# Nanobody substitutions against D-alanyl-D-alanine dipeptidase

The target is D-alanyl-D-alanine dipeptidase from Actinomycetes: MTRIAHVPIRESGEELLDVAVSSPVAVAVPTLLRRGVVDRLVVAQSMLPRDVRLLVVDGYRPGDPDGPDADPSHPTGGAVDLMLSVGGAVDLPVPAGGLAATLPRCCADTSPVPAPPTARLMVTALTAAGLVNSPTRWWHWSYGDRFWAFASGAPHARYGPVPPTR

The starting nanobody, numbered sequentially: QVQLVETGGGLVQAGGSLRLSCAASGNISSFDAIGWYRQAPGKQRELVAAIFRTGVTGYADSVQGRFTISRDNAKNAVYLQMNSLTPEDTAVYFCNAIKGNPEDPGGDIEYWGQGTQVTVSS

Folding the sequences together gives this model.
């Protein structure tokens, strides 16, 4: 396995929270996330203009971490998939590259096609709140999982996989 | 090692409708997102519609209200219903599926179909 699989986990014990019940953050579907993620989404939302809202489109998903579809992040409750809602309408904040596009990083836009203003707002707010973005899945943001620890240089992940509740 | 095959393209008059299908050889519920792209002659490929694992959909401004993406997990297929077509919708339409790569932090595994031609006559 890769260097991410070698990141040690010091499990925080944080419960999975229902985002819509535990926060003002908008959800498109019922979604569970670790408290640390929910708190950071609230911070990020506070940095956005009134008419621009984060929209949670996926979060915790139980999985088989050893299966052929292994997902290192979402089974921990530390990863969240996000879109924006602008004026009540779902926004696709992607450049021409589509689903595999990389969102612009803070302070510099060197891409040949300028990103929409909403993409820069999203990146600025979520990064300032302490989440890290997948470089190839623009909707995927992490806190506390192994990807977050690896990308941010943290000594350990805070979140390991959470088994499904019966 | 998923194969994606688009069908349903063809010639249609302006104002008409078409339904595209994308059949997958693998389990479509395992993908983070599935999208429909189009590429008109001389233009860059653009994403027109996406459906996420949870069923949430998103659309490009140019097709909002006219196109509908949907998924049928039992048939292992994704559809694009295209209504109120105009000649500007003429393009090759591609199905795409993407999921995270567990062995590469921030990488993905991405699959493309071969495309199906849609031609809208005036």
């Amino acid at each position: 396995m890769t260097r991410i699989a070698h990141v040690p986990i010091r499990e925080s014990g944080e419960e999975l929270l229902d985002v819509a019940v535990s926060s003002p953050v908008a959800v498109a579907v019922p979604t569970l996330l670790r408290r640390g993620v929910v708190d950071r989404l609230v911070v990020a939302q506070s940095m956005l203009p009134r008419d621009v809202r984060l929209l949670v489109v996926d979060g915790y998903r139980p999985g088989d971490p050893d299966g052929p579809d292994a997902d290192p992040s979402h089974p921990t409750g530390g990863a969240v998939d996000l879109m924006l809602s602008v004026g009540g309408a779902v926004d696709l904040p992607v450049p021409a590259g589509g689903l595999a596009a990389t969102l612009p990083r803070c302070c510099a836009d060197t891409s040949p096609v300028p990103a929409p203003p909403t993409a820069r707002l999203m990146v600025t707010a979520l990064t300032a709140a302490g989440l890290v973005n997948s470089p190839t899945r623009w909707w995927h943001w992490s806190y506390g999982d192994r990807f977050w620890a690896f990308a941010s240089g943290a000594p350990h992940a805070r979140y390991g996989p959470v088994p499904p509740t019966r | 090692q998923v194969q994606l095959v688009e069908t349903g393209g063809g010639l249609v008059q302006a104002g008409g409708s078409l339904r595209l299908s994308c059949a997958a050889s693998g389990n479509i519920s395992s993908f983070d997102a599935i999208g429909w792209y189009r590429q008109a002659p001389g233009k860059q490929r653009e994403l027109v519609a996406a459906i996420f694992r949870t069923g949430v959909t998103g659309y490009a401004d140019s097709v909002q209200g006219r196109f509908t993406i949907s998924r049928d997990n039992a048939k292992n297929a994704v559809y694009l219903q295209m209504n109120s077509l105009t000649p500007e919708d003429t393009a090759v339409y591609f199905c795409n599926a993407i999921k995270g790569n567990p062995e590469d932090p921030g990488g993905d595994i991405e699959y493309w179909g071969q495309g199906t031609q849609v031609t809208v006559s005036s």

All structures and binding changes here are computed predictions, not laboratory measurements.

## CDR2 and CDR3 together

The first step changes the binder's Phe52 to Leu, Ile98 to Phe, Pro102 to Met and Gly107 to Asp. Phe52 lies against the target's Met83, Trp138 and Trp139, and Ile98 against Leu99, Ala100 and Trp139; the others make only glancing contact. Predicted affinity is much lower. Met102 reaches the target's Phe147, but Leu52 keeps only Trp139 and Phe98 loses it, so thinner hydrophobic packing may be responsible.

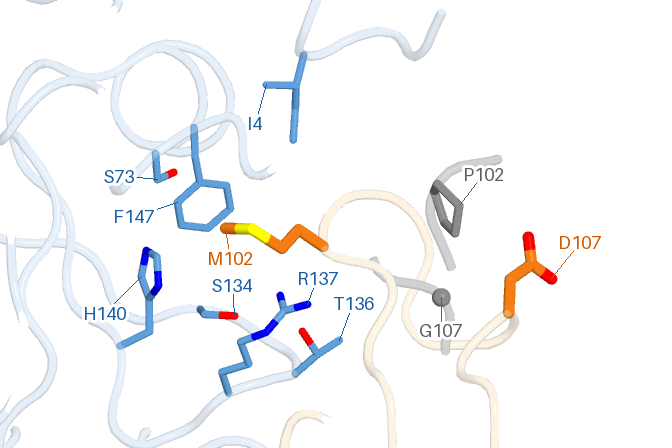
Pro102 to Met and Gly107 to Asp near the target's Thr136 and Phe147, with the old binder laid onto the new pose (old side chains gray, new orange, target blue). Dashes in these pictures mark polar contacts in a single prediction; the description keeps to bonds found in a majority of the models.

Next come Phe52 to His, Tyr59 to Phe, Ile98 to Val and Glu103 to Arg. Tyr59 grazes the target's Leu92, and Glu103 has no stable partner. Predicted affinity is essentially unchanged, so the starting design remains the running best. His52 hydrogen-bonds to the target's Asp81, perhaps offsetting the salt bridges that the binder's Asp32 loses.

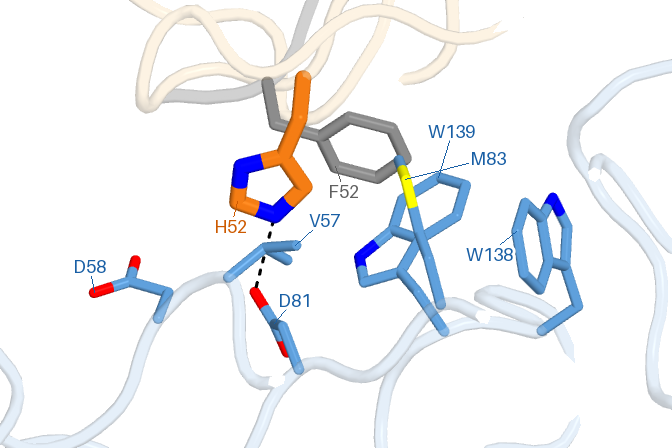
Phe52 to His among the target's Asp81, Met83 and Trp139.

Thr57 to Ser, Gly58 to Asp and Glu103 to Trp alter two residues that skim the target's Val90, Met83 and Leu92, and one that is unengaged. The combination is computed to be strongly unfavorable. Trp103 finds the target's Ile4 and Pro72, but the binder shifts, possibly because Asp58 brings charge to a hydrophobic surface.

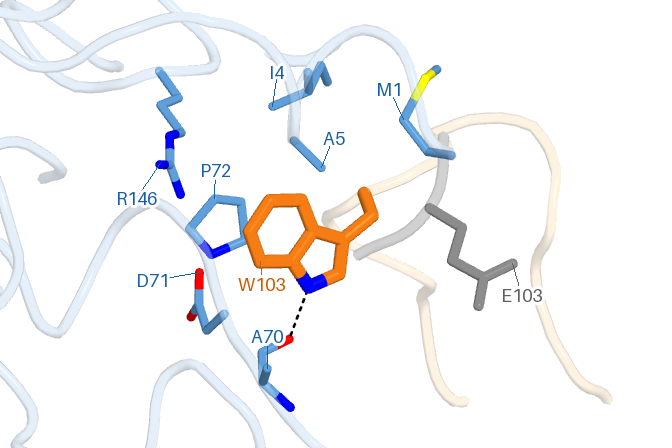
Glu103 to Trp beside the target's Ile4, Ala70 and Pro72.

The following step makes Arg53 to Lys, Val56 to Ile, Gly58 to Leu and Lys99 to Phe. Arg53 and Lys99 form salt bridges with the target's Asp58 and Asp69 respectively, while Val56 touches Ala28 and Val57. Predicted affinity is far lower. The binder cannot be placed reliably, leaving no contacts to explain why.

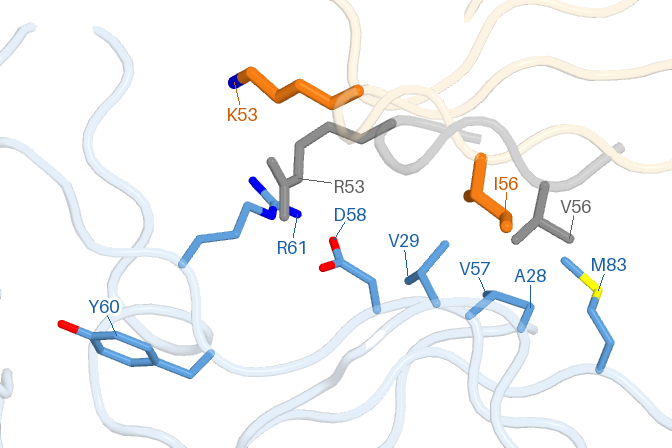
Val56 to Ile and Arg53 to Lys near the target's Val57, Asp58 and Arg61.

## Around the target's Trp139 and Asp58

Ala33 to Met is a lone substitution in CDR1, where the alanine touches the target's Leu99 and Trp139. It is computed to be favorable and becomes the running best. Met33 keeps Trp139, while the framework's Leu47 moves from the target's Leu99 to Leu92. The longer, flexible side chain probably covers the tryptophan ring better.

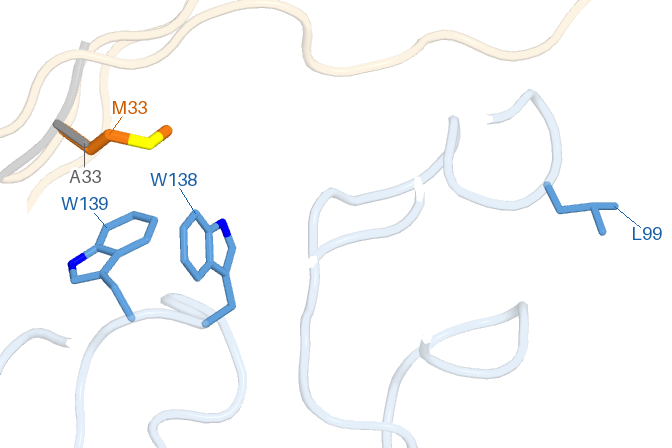
Ala33 to Met beside the target's Leu99, Trp138 and Trp139.

Phe52 to Ile, Arg53 to Gln and Thr57 to Tyr follow. Phe52 sits among the target's Val57, Met83 and two tryptophans, Arg53 pairs with Asp58, and Thr57 is peripheral. Predicted affinity is sharply lower, and no trustworthy binding arrangement emerges. Removing both a ring and a salt bridge is a plausible cause.

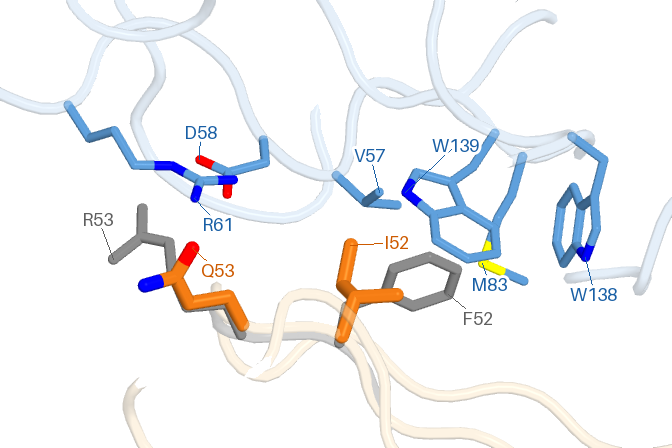
Phe52 to Ile and Arg53 to Gln near the target's Asp58 and Trp139, with the variant laid onto the earlier pose.

Another step combines Thr54 to Arg, Val56 to Pro and Lys99 to Arg. Thr54 touches the target's Val29 and Asp58 and hydrogen-bonds to Val57's backbone; Val56 meets Ala28 and Val57, and Lys99 pairs with Asp69. Predicted affinity is higher, and all three carry forward. Arg54 takes over the Asp58 salt bridge from Arg53 and bonds to the backbone of the target's Pro30. Pro56 adds Val29 and may stiffen the loop, while Arg99 keeps Asp69. Their separate contributions are unknown.

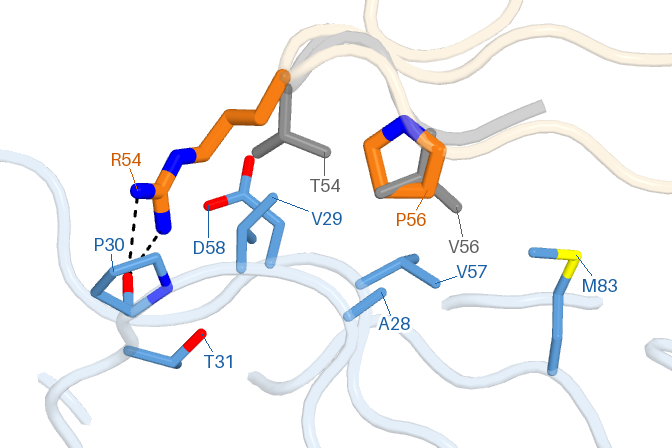
Thr54 to Arg and Val56 to Pro by the target's Val29, Pro30 and Asp58.

Pro56 to Ile comes with Gly58 to Glu and Gly106 to Phe. The proline contacts the target's Ala28, Val29 and Val57, while both glycines touch only lightly. This set is computed to be highly unfavorable. Ile56 keeps those partners and Phe106 reaches the target's Phe150, but the binder moves. Glu58 presses a charge against Met83, Val90 and Leu92, a likely mismatch.

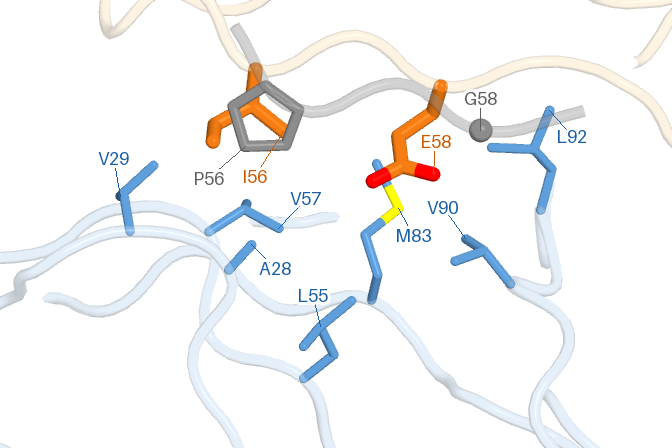
Pro56 to Ile and Gly58 to Glu near the target's Val57, Met83 and Leu92.

Met33 to Gly, made alone, removes a side chain resting on the target's Trp139. Predicted affinity is much lower. Glycine hardly reaches the ring, suggesting that this position needs nonpolar coverage, though a looser backbone could also contribute.

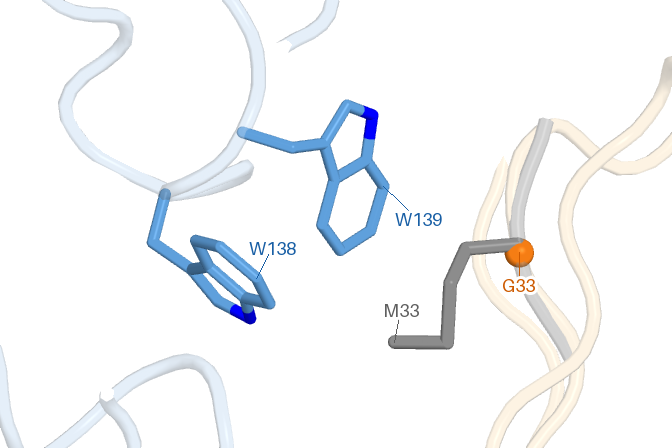
Met33 to Gly next to the target's Trp138 and Trp139.

## CDR3 and the surface from Ile4 to Phe150

Ile98 to Thr, Gly100 to Ala, Pro105 to Leu and Gly106 to Leu all fall in CDR3. Ile98 now contacts the target's Arg137 and Trp139, and Pro105 meets Ile4 and Pro72, with a backbone hydrogen bond to Arg137. Gly100 brushes Arg137, and Gly106 the area around Pro135. The group is computed to be favorable, giving a new running best. Leu106 settles against the target's Thr2, Pro135, Phe147 and Phe150, while Thr98 and Leu105 preserve their predecessors' packing partners. Covering that hydrophobic patch may explain the gain, although no variant isolates it.

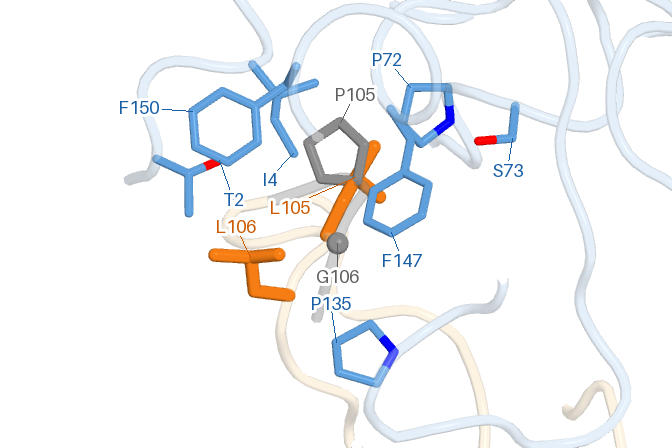
Pro105 to Leu and Gly106 to Leu among the target's Ile4, Pro135, Phe147 and Phe150.

Then come Ala50 to Val, Leu106 to Met, Gly107 to Gln and Asp108 to Asn. Leu106 occupies that patch, Ala50 grazes the target's Leu92, and the other two adjoin Thr136 and Arg137. Predicted affinity holds level, and the running best stays. Met106 retains Pro135 and Phe147, and Asn108 hydrogen-bonds to Thr136, so similar shapes appear tolerated.

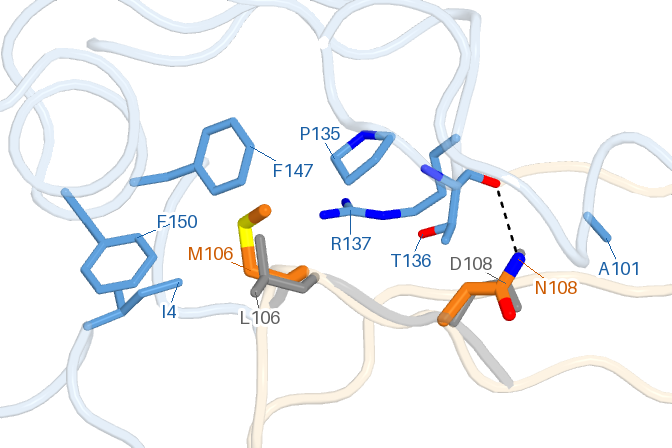
Leu106 to Met and Asp108 to Asn near the target's Thr136 and Phe147.

The next step makes Arg53 to Glu, Thr98 to Tyr, Leu105 to Met and Asp108 to His. Arg53 lies against the target's Arg61 despite their like charges, Leu105 touches Ile4 and Pro72, and Thr98 and Asp108 both contact Arg137. The result is computed to be very unfavorable. Glu53 forms a salt bridge with Arg61 but also faces the target's negative Asp58. That repulsion may contribute, as may Tyr98 and His108 losing Arg137.

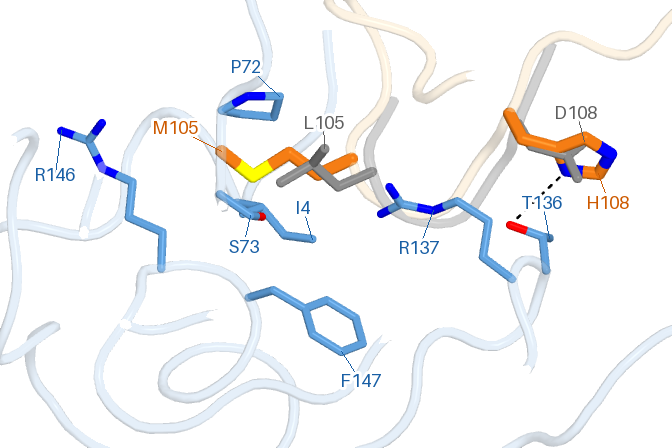
Leu105 to Met and Asp108 to His near the target's Pro72, Thr136 and Arg137.

## Across the three loops

Asp32 to Tyr, Arg54 to Phe, Tyr59 to Phe and Leu105 to Ile are tried together. Asp32 pairs with the target's Arg61 and Arg54 with Asp58; Tyr59 skims Leu92, and Leu105 meets Ile4 and Pro72. Predicted affinity is far lower. Ile105 adds the target's Phe147 and Tyr32 bonds to Arg137, but both original salt bridges disappear, probably the greater cost.

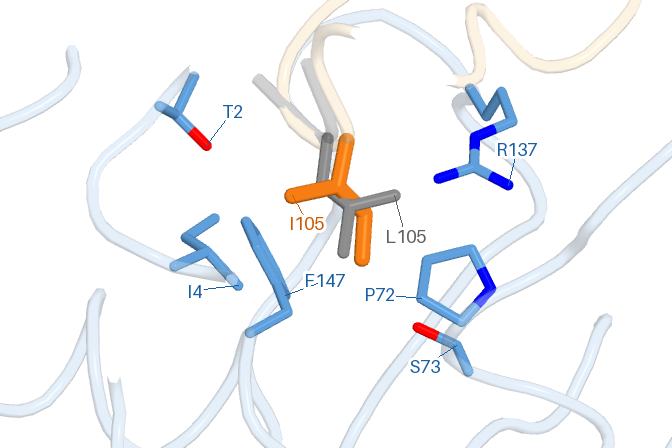
Leu105 to Ile among the target's Ile4, Pro72 and Phe147.

Phe52 to Tyr, Ala100 to Val and Leu105 to Phe enlarge residues by the target's tryptophan pair, Arg137 and Pro72, respectively. They are computed to be strongly unfavorable. Phe105 gains many neighbors, yet Tyr52 loses the target's Trp138, and the binder's Asp32 parts from Arg61. The added bulk may disturb the fit elsewhere.

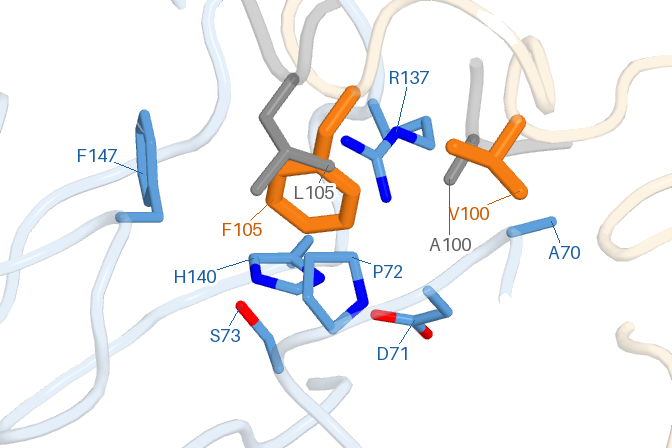
Leu105 to Phe and Ala100 to Val near the target's Pro72, Arg137 and His140.

A further step brings Met33 to Tyr, Gly58 to Leu, Arg99 to Gln and Gly107 to Tyr. Met33 covers the target's Trp139, while the others lightly touch Leu92, Asp69 and Thr136, respectively. Predicted affinity is lower. Tyr33 keeps Trp139 and Gln99 has no lasting contact. Leu58 reaches the target's Trp138 as the binder's Leu47 loses it, hinting at crowding.

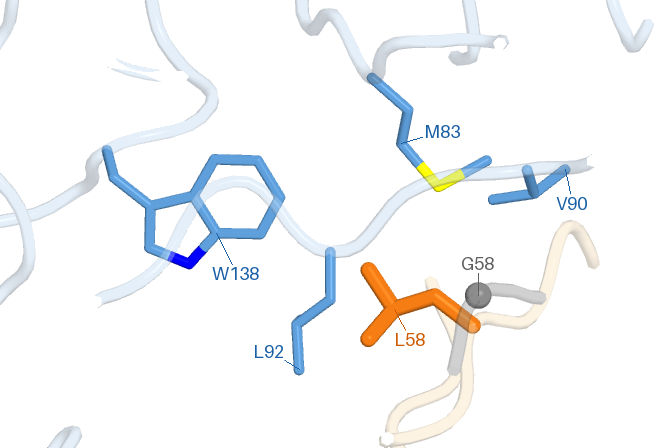
Gly58 to Leu by the target's Met83, Leu92 and Trp138.

Arg53 to Tyr, Pro56 to Leu, Thr98 to Tyr and Asp108 to Leu change residues that contact the target's Arg61, Val29, Trp139 and Thr136, respectively. The set is computed to be deeply unfavorable. Leu56 loses Val29, Tyr98 loses Arg137, and the binder's Arg54 gives up its bond to Pro30. Several small disruptions may add up.

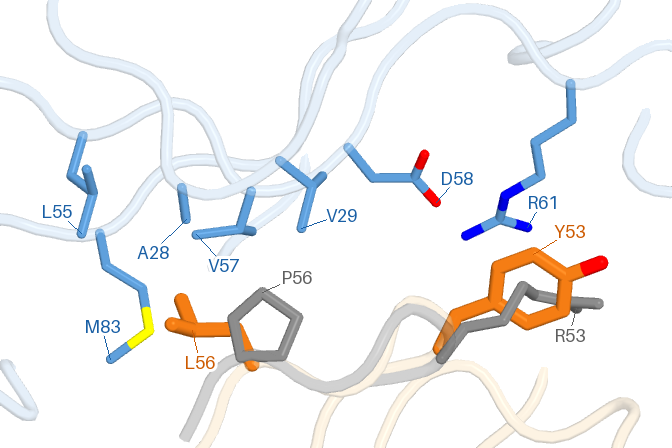
Pro56 to Leu and Arg53 to Tyr near the target's Val29, Asp58 and Arg61.

## The whole interface

The overall best carries Met33, Arg54, Pro56, Thr98, Arg99, Ala100, Leu105 and Leu106. Its interface is confidently modelled, and its predicted affinity is much higher than at the start.

Its sequence is: QVQLVETGGGLVQAGGSLRLSCAASGNISSFDMIGWYRQAPGKQRELVAAIFRRGPTGYADSVQGRFTISRDNAKNAVYLQMNSLTPEDTAVYFCNATRANPEDLLGDIEYWGQGTQVTVSS

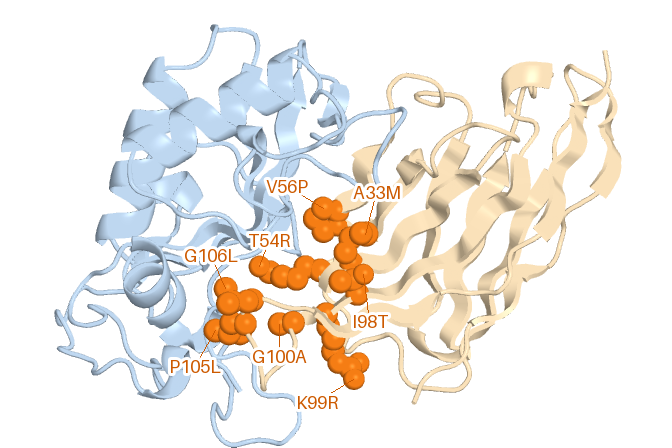
The final complex, with the target pale blue, the binder pale orange and side chains that differ from the start as orange spheres.

The predictions favor hydrophobic coverage of the target's Trp139, with Met at binder position 33, the best-isolated preference, and Phe at 52, where His also seems tolerated. They favor Arg54 against the target's Asp58, a compact Pro56 beside Val29, and Asp32 near Arg61. In CDR3, they favor Leu105 by the target's Ile4 and Pro72, Leu or Met at 106 by Phe147, and Asp or Asn at 108.

They argue against glycine at binder position 33, replacing Arg53 or Gly58, and aromatic rings at 98. Apart from position 33, these preferences come from grouped substitutions and remain tentative.